The target was a predicted transcriptional regulator from Rikenellaceae, or possibly one domain of it.

Target sequence: MNTKITELTRGEEEIMQILWRLGDAVVNDIIARTDEPHPKYTTVATFLKILENKGFVSHTAEGKSHRYFPLIGREEYARGVMSSMLSSYFDGSLAQLVSFFSRHENISAREMDEILEIMRNAKK

Starting minibinder sequence: SLEEAIEALFEVLGAPKKDRGLFLRLIRAARRWLRRYFRKQGYSDELADFYLEVFLYLLVDKIERLRQ

Co-folded model of the target and the binder:
């Protein structure tokens, strides 16, 4: 757990997951979708400011408030996270990825060799 | 869906049905690990499974590019 591979903190990503579900929202719409106890209005507004500064959201005016919407798609963000994880933890190596998860499920060395051989032949 | 991603992976691997069980064991290991990883950060298993689906499509793309 030495290096976080996501750009967003937990609180920031929670806000984004709600926005991606809603499409666009004002702060109170976002609050209504959080688990109890609900965050304060100012807390969510602060996260949205941070997200805007990071380029994840923008807003339009809606009366005296702002209606926020995502600039980066949910799948687009997830691809970045998973691509970074593959590079950081497995050095882009399919063999290291297979070895890592094989140990987690007690897959034998012989079974691991079979998996790697199939993957190697798929390259052809 | 996750099922669609798994089928896409089997297709690009050219894996016969006899090898499917072994790859499914590997995929289940990855799901368990990702669920644990994201759970420690406070995320739902549903979100972790979405990340797994995306991961499998990244693997499909990587394998397809290596065949060129």
């Amino acid at each position: 757990m030495n290096t976080k591979i996501t750009e967003l903190t937990r609180g920031e990503e929670e806000i984004m997951q709600i926005l991606w579900r809603l499409g666009d929202a004002v702060v109170n719409d976002i609050i209504a979708r959080t688990d109890e106890p609900h965050p304060k209005y100012t807390t969510v507004a602060t996260f949205l400011k941070i997200l805007e500064n990071k380029g994840f959201v923008s807003h339009t005016a809606e009366g005296k408030s702002h209606r926020y919407f995502p600039l980066i798609g949910r799948e687009e963000y997830a691809r970045g996270v998973m691509s970074s994880m593959l590079s950081s933890y497995f050095d882009g190596s399919l063999a290291q990825l297979v070895s890592f998860f094989s140990r987690h499920e007690n897959i034998s060395a012989r079974e691991m060799d079979e998996i790697l051989e199939i993957m190697r032949n798929a390259k052809k | 869906s996750l099922e669609e991603a798994i089928e896409a992976l089997f297709e690009v691997l050219g894996a016969p049905k006899k090898d499917r069980g072994l790859f499914l064991r590997l995929i289940r290991a990855a799901r368990r690990w990702l669920r644990r990883y994201f759970r420690k950060q406070g995320y739902s298993d549903e979100l972790a499974d979405f990340y797994l689906e995306v991961f499998l499509y990244l693997l499909v793309d990587k394998i397809e590019r290596l065949r060129q």

All structures and effects on binding described here were predicted from computer models, and none was measured.

The first step, L13V/V54Y, ranked lower than the starting sequence and was set aside. Binder L13, in helix 1, had rested against target M119, while V54, in helix 3, lay against target A78 and R79. The variant could not be placed reliably on the target. A tyrosine may have been too large for the space beside A78, but its effect could not be separated from that of the shorter side chain at 13.

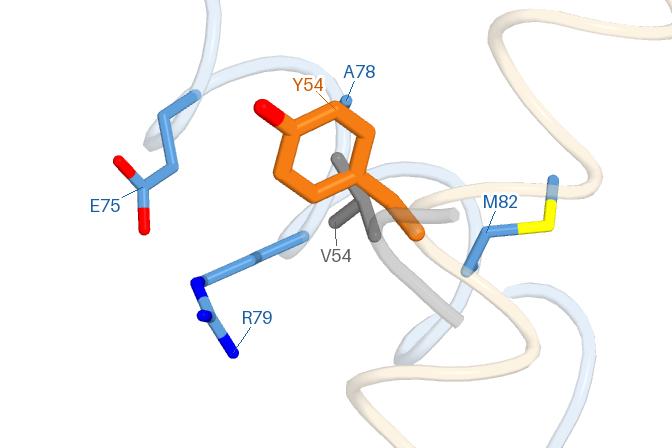
V54Y beside target E75, A78, R79 and M82, with the old side chain in gray, the new one in orange and target residues in blue. The close-ups each come from a single predicted structure, whose polar contacts are dashed; the text counts only contacts that most of the models share.

D19L/Y51G came out far behind in the prediction, again without a dependable binding mode. Binder D19, in helix 2, had touched target I118. Y51, in helix 3, had done two jobs, hydrogen bonding to target E13 and laying its ring against A78, V81 and M82. Glycine can do neither and also tends to destabilize helices, which made it the likelier cause.

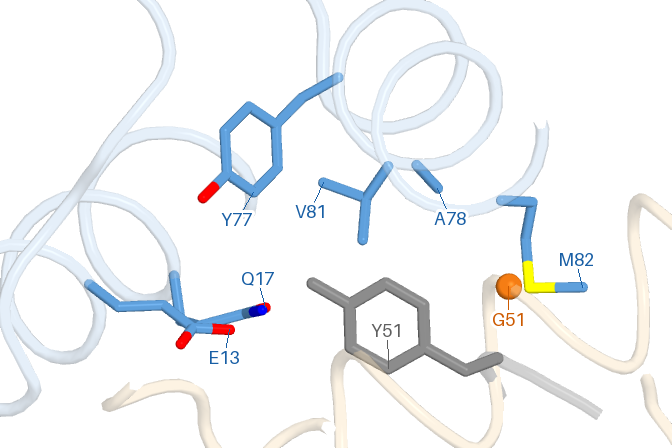
Y51G with target E13, Q17, Y77, A78, V81 and M82.

L26K/G42W/K62W/R67E was expected to be a much weaker binder, and its position on the target was uncertain. Binder L26, in helix 2, had sat among target V98, F101, I107 and I115, a hydrophobic patch that would poorly accommodate a charge. The binder's loop residue G42 had grazed target R10, while K62 and R67, in helix 3, had hydrogen bonded to the target backbone at G92 and A122, respectively. Any of these substitutions could have contributed.

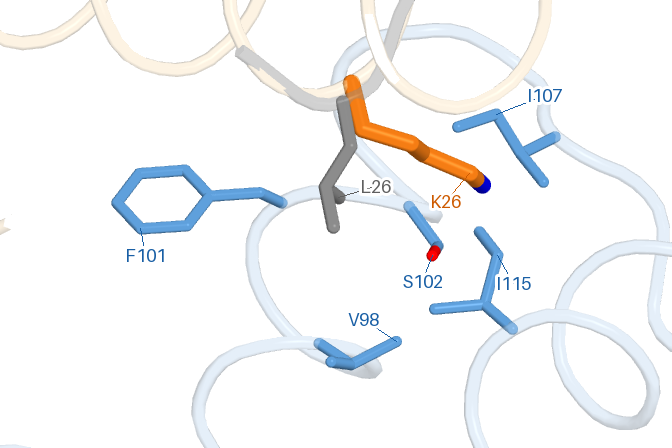
L26K, with the variant laid onto the earlier design's pose, near target V98, F101, S102, I107 and I115.

Y43L/F50R/Y51F/V54A also ranked far lower and gave no trustworthy complex. Binder Y43, in the loop before helix 3, and Y51 had both hydrogen bonded to target E13, and their replacements lacked the necessary hydroxyl. Binder F50 had covered target R74, E75 and A78, with V54 continuing the contact to R79. The combination probably stripped this end of the interface of both polar and nonpolar support.

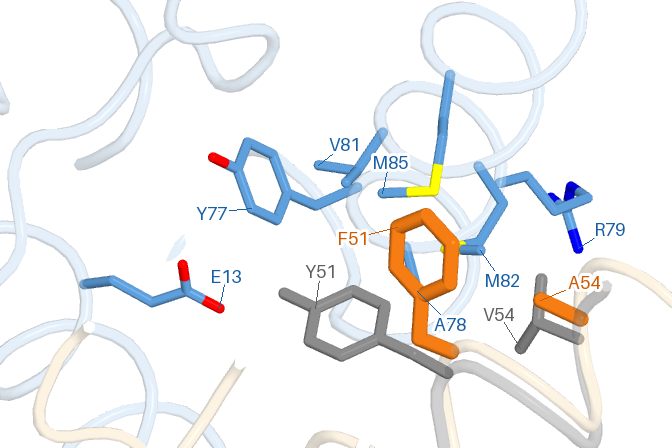
Y51F/V54A, with the variant laid onto the earlier design's pose, near target E13, Y77, A78, R79, V81, M82 and M85.

With V12A/R67N the design ranked higher, and this variant replaced the start as the parent sequence. Binder position 12, in helix 1, only brushed target A122 before and after. R67 had contacted target A122 and K123, and the shorter N67 kept the K123 contact while shifting the backbone hydrogen bond from A122 to K123. Removing a positive charge beside the target's lysine-rich tail may have helped, although neither substitution was tested alone.

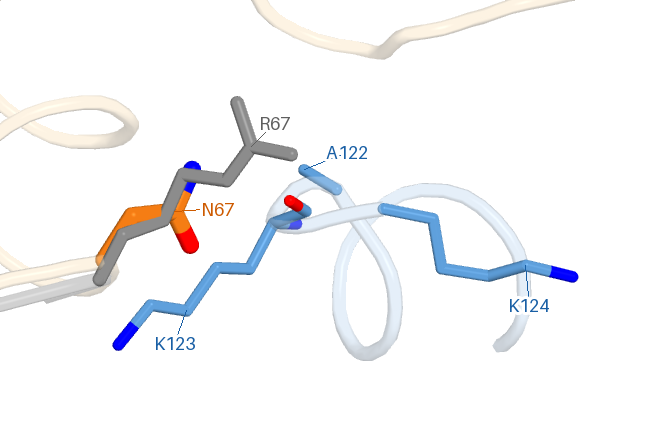
R67N beside target A122, K123 and K124.

L26Y/F50L fell far behind the new parent sequence in the prediction, and no convincing pose emerged. In the parent, binder L26 lay against target F101, S102, I107 and I115, where a rigid ring with a hydroxyl may have fitted badly. F50L also removed the broad aromatic face that had covered target R74, E75 and A78.

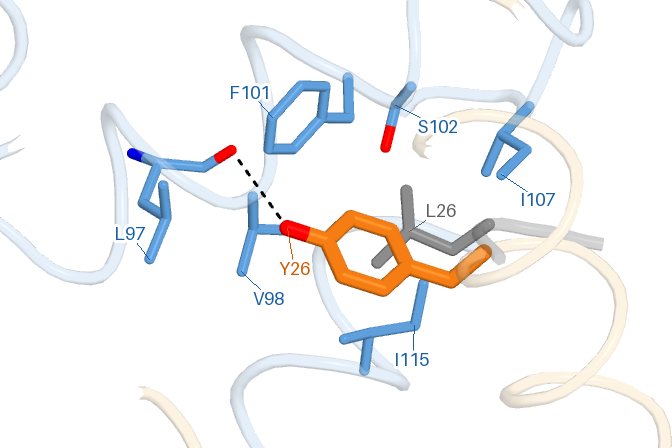
L26Y among target L97, V98, F101, S102, I107 and I115.

Q41R/L47E left the ranking about the same and was not retained. At the end of binder helix 2, glutamine and arginine alike made only glancing contact with target R10. In binder helix 3, L47 had leaned on target Q17, whereas E47 merely skimmed Q17 and R74. These peripheral positions appeared to tolerate this pair of charges without profiting from it.

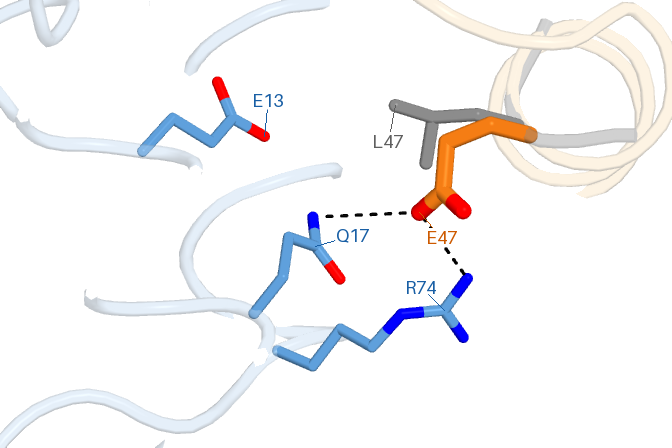
L47E near target E13, Q17 and R74.

L59V/L66E, both in binder helix 3, was expected to bind more strongly and was carried forward. L59 had only skirted target L94 and L97, but the smaller valine settled against L94. Binder L66 had no consistent partner in the parent sequence, and E66 lightly touched the same target leucine. Binder V54 and F55 also gained contact with target M82 and L86, respectively, so the helix may have seated better as a whole.

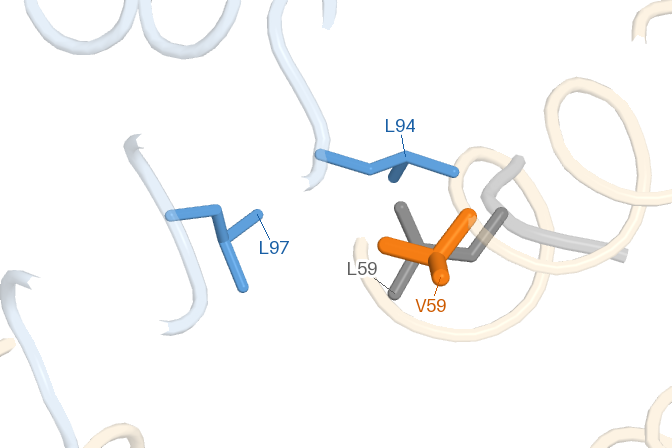
L59V beside target L94 and L97.

The next step, F55M/K62M, came out ahead in the prediction and became the parent sequence. Binder F55 had contacted target M82, L86 and L97, while the flexible M55 kept M82 and reached F101. Binder M62 gave up the lysine's hydrogen bond to the backbone of target G92 and lay along G92, S93 and L94. Binder L58 also picked up target L86. An uncharged chain plausibly suited the surroundings of L94 better than lysine had.

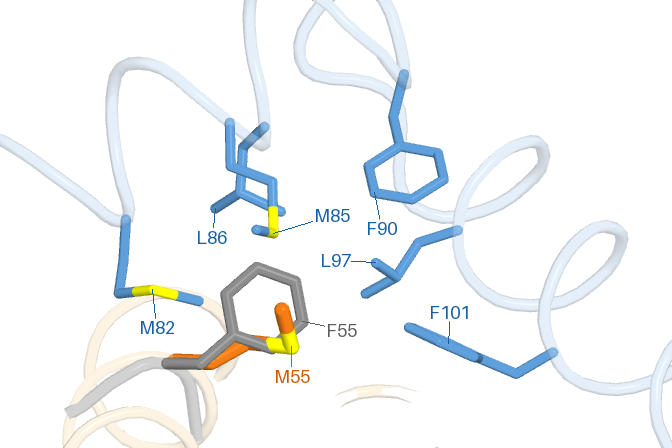
F55M among target M82, M85, L86, F90, L97 and F101.

M55F/D61E made no appreciable difference to the ranking, and the parent sequence stayed. The restored binder phenylalanine regained target L86 and L97 in place of F101. At binder position 61, in helix 3, aspartate and glutamate each formed a salt bridge with target R79. Since the ring could return at little apparent cost, the preceding gain may have owed more to K62M.

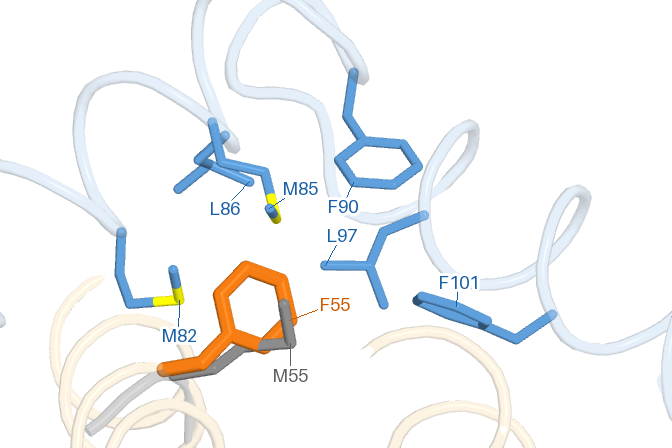
M55F with target M82, M85, L86, F90, L97 and F101.

F38Y/M55F likewise came out level in the prediction and was not kept. Binder Y38, in helix 2, pressed on target M82 more closely than F38 had, and F55 met target M82, L86, F90 and L97, while binder V59 lost L94. The wider contact brought no net advantage, suggesting that this hydrophobic site accepted methionine and phenylalanine about equally.

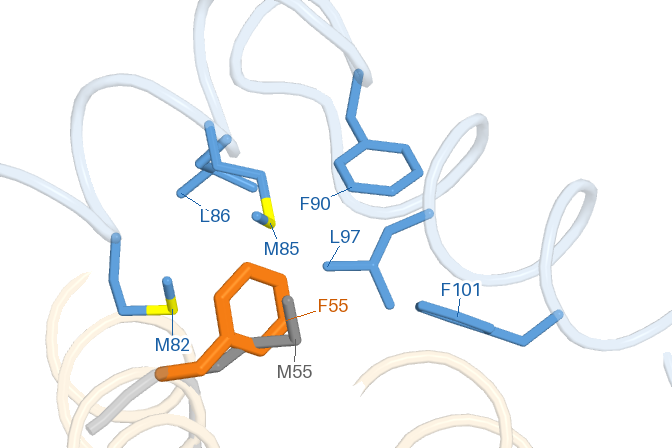
M55F surrounded by target M82, M85, L86, F90, L97 and F101.

For V60A/I63V, both in binder helix 3, the ranking was essentially unchanged, so the parent sequence remained. Position 60 had no regular partner with either side chain. I63 had loosely approached target L94, M119 and A122, and V63 stayed just within reach of L94 and A122. Trimming such marginal side chains apparently changed little.

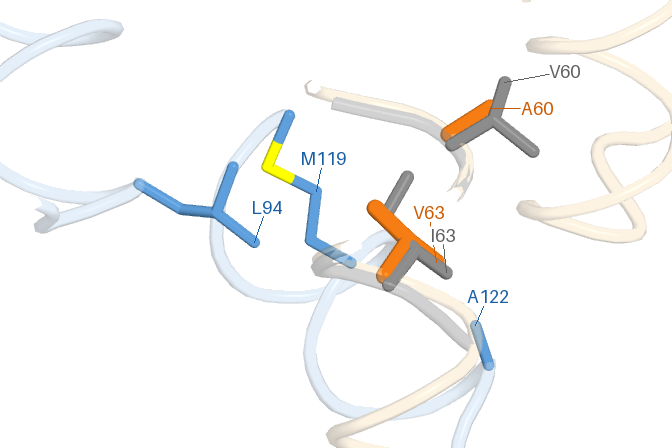
I63V/V60A with target L94, M119 and A122.

L13Q/N67D ranked far lower. Binder Q13 lost the leucine's hold on target M119, as might be expected of a polar amide facing a nonpolar side chain. Binder D67 formed a salt bridge with target K123 but gave up the contact and backbone hydrogen bond that N67 made with A122 in this parent sequence. Binder F23 and L26 also lost target I115 and I107, respectively. The new charge pairing evidently did not make up for the disruption.

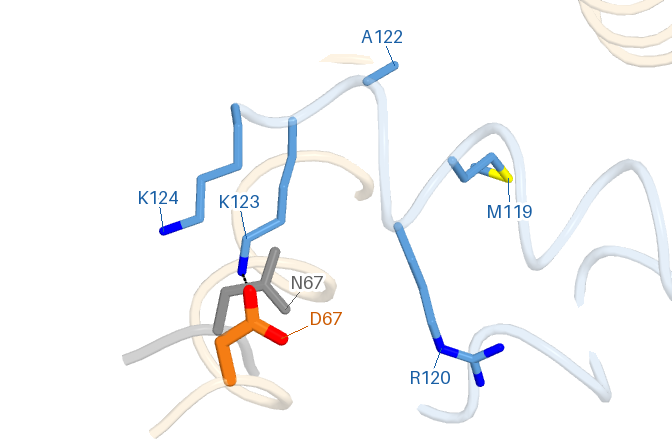
N67D near target M119, R120, A122, K123 and K124.

A much weaker binder was predicted for L22A/L26W/L47M/D61Y. In binder helix 2, A22 kept target E114 and I115 but lost E111. W26 retained the leucine's partners, reached target L97 and hydrogen bonded to the backbone of V98, yet binder W33 and L34 both lost target M85, as though the bulky ring had displaced the helix. Binder M47 no longer rested on target Q17, and Y61 forfeited the salt bridge with R79. With so many losses, no single cause could be assigned.

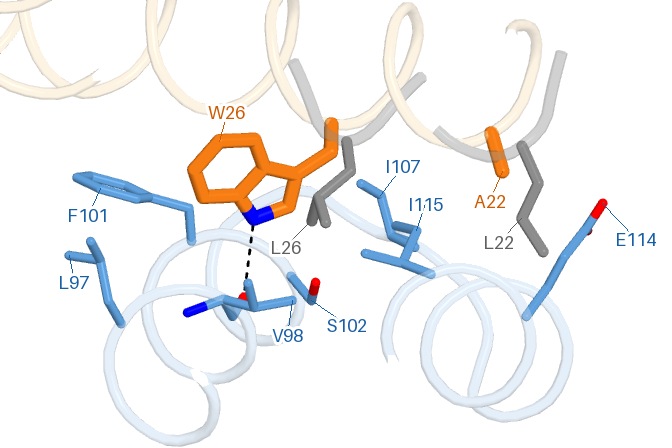
L26W/L22A with target L97, V98, F101, S102, I107, E114 and I115.

R25A/L58H, too, came out far behind in the prediction. Binder R25, in helix 2, had formed a salt bridge with target E111, hydrogen bonded to the backbone of N106 and lain against I107. Alanine kept only a faint touch on I107. Binder L58 had spanned target R79, M82, S83 and L86, whereas the more polar histidine met only S83 and L86. Both losses probably mattered.

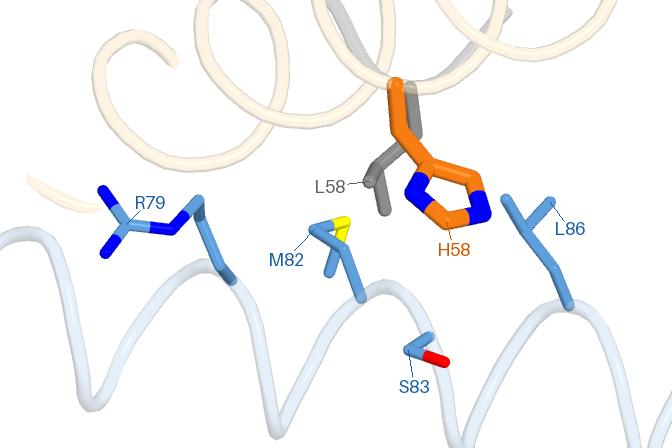
L58H beside target R79, M82, S83 and L86.

L13A/D19N/F38Y/I63V ranked higher and was adopted as the parent sequence. Binder D19 had sat close to the like-charged target E114, and the neutral N19 turned that repulsion into a hydrogen bond while keeping I118. Binder A13 still met target M119, V63 now fitted against L94 and M119, and Y38 made only light contacts. Binder E66 gained a salt bridge with target R120, and P16 reached I118. F38Y and I63V had each appeared in neutral steps, which pointed tentatively to D19N, L13A or the combination.

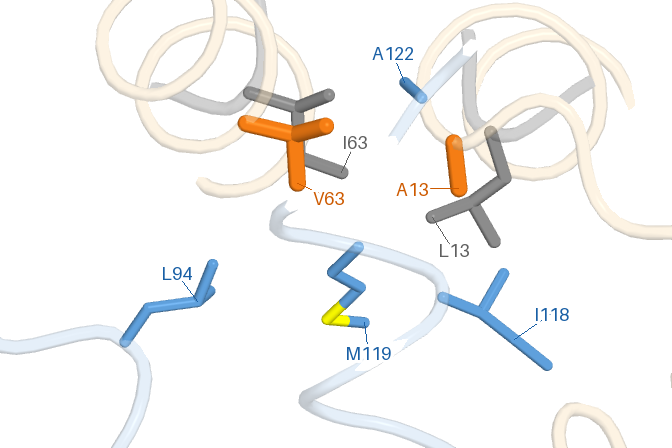
L13A/I63V with target L94, I118, M119 and A122.

N19E/D61E was expected to bind about as well as the parent sequence and was not taken forward. Binder E19 kept target I118 but replaced the hydrogen bond to E114 with a close approach of like charges. Binder E61 formed a salt bridge with target R79, which D61 no longer held in this parent. The two effects may have cancelled.

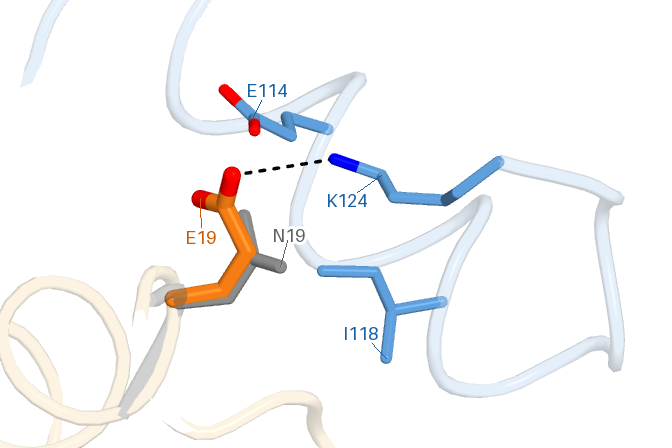
N19E near target E114, I118 and K124.

N19E/L47E ranked lower. Binder E19 again faced target E114, this time without the added salt bridge at position 61. Binder E47 exchanged the contact with target Q17 for a salt bridge with R10, while binder Q41 lost its backbone hydrogen bond to that arginine. Because L47E had earlier been part of a neutral step, repulsion at position 19 was a plausible contributor, though not an isolated one.

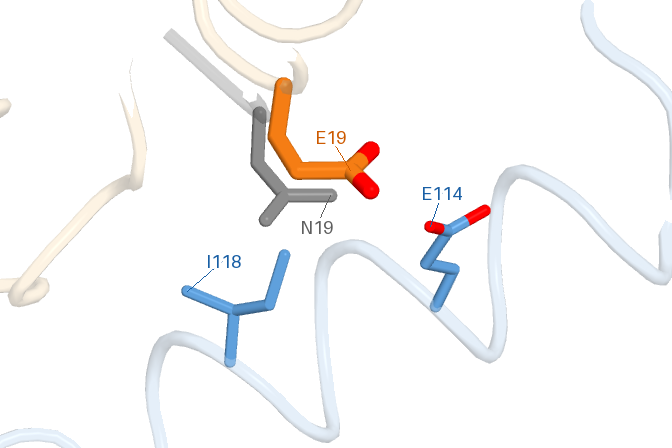
N19E beside target E114 and I118.

M55L/V59W came out behind in the prediction, leaving the parent sequence in place. Binder L55 met target M82 and L86, just as the methionine did in this parent. W59 engaged target L94, L97 and M119, where the valine had only grazed the two leucines. The contacts did not explain the decline, although the large ring may have introduced strain.

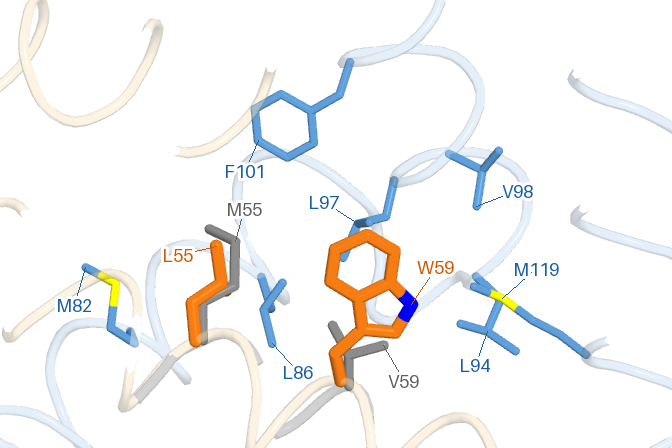
M55L/V59W with target M82, L86, L94, L97, V98, F101 and M119.

The best design overall carried V12A/L13A/D19N/F38Y/F55M/L59V/K62M/I63V/L66E/R67N. It ranked far higher than the start, and its interface was predicted with confidence.

Final sequence: SLEEAIEALFEAAGAPKKNRGLFLRLIRAARRWLRRYYRKQGYSDELADFYLEVMLYLVVDMVERENQ

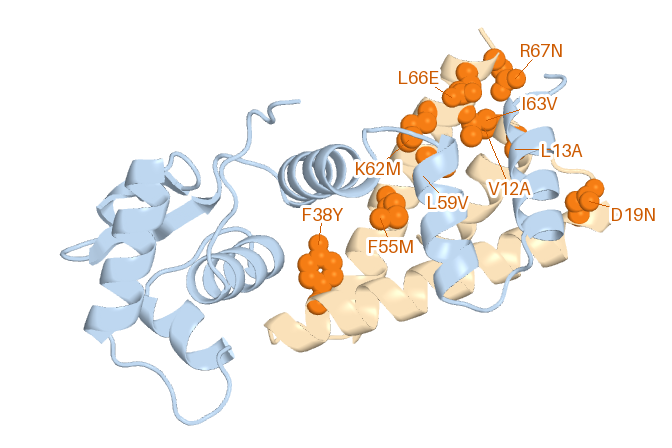
The whole final complex, with the target in pale blue, the binder in pale orange and the side chains that differ from the start as orange spheres.

For this target, the predictions favored a largely hydrophobic face built from binder helices 2 and 3. Binder L22, F23, L26, A30 and W33 covered the target surface around V98, F101, I107, I115 and I118, with L34 and Y37 on M85. Binder F50, Y51, V54, M55 and L58 followed the target helix from R74 to L86. Leucine was preferred at binder positions 26 and 58, and either methionine or phenylalanine served at 55. Around target L94 and M119, the favored designs used modest nonpolar side chains, namely binder A13, V59, M62 and V63.

At the edges, the predictions favored polar groups matched to their partners. Binder Y43 and Y51 offered hydroxyls to target E13, R25 and R32 paired with target E111 and E105, and E66 paired with target R120. Neutral amides suited binder position 19, beside target E114, and position 67, against the backbone of the target's tail.

The features to avoid, inferred from combined substitutions, were a charge or large ring at binder position 26, polar side chains at 13 or 58, bulky rings at 54 or 59, an uncompensated negative charge at 19, and loss of R25 or the aromatic residues at 43, 50 and 51. Extra contacts or a new salt bridge did not reliably raise the ranking, particularly when existing interactions were given up to make them.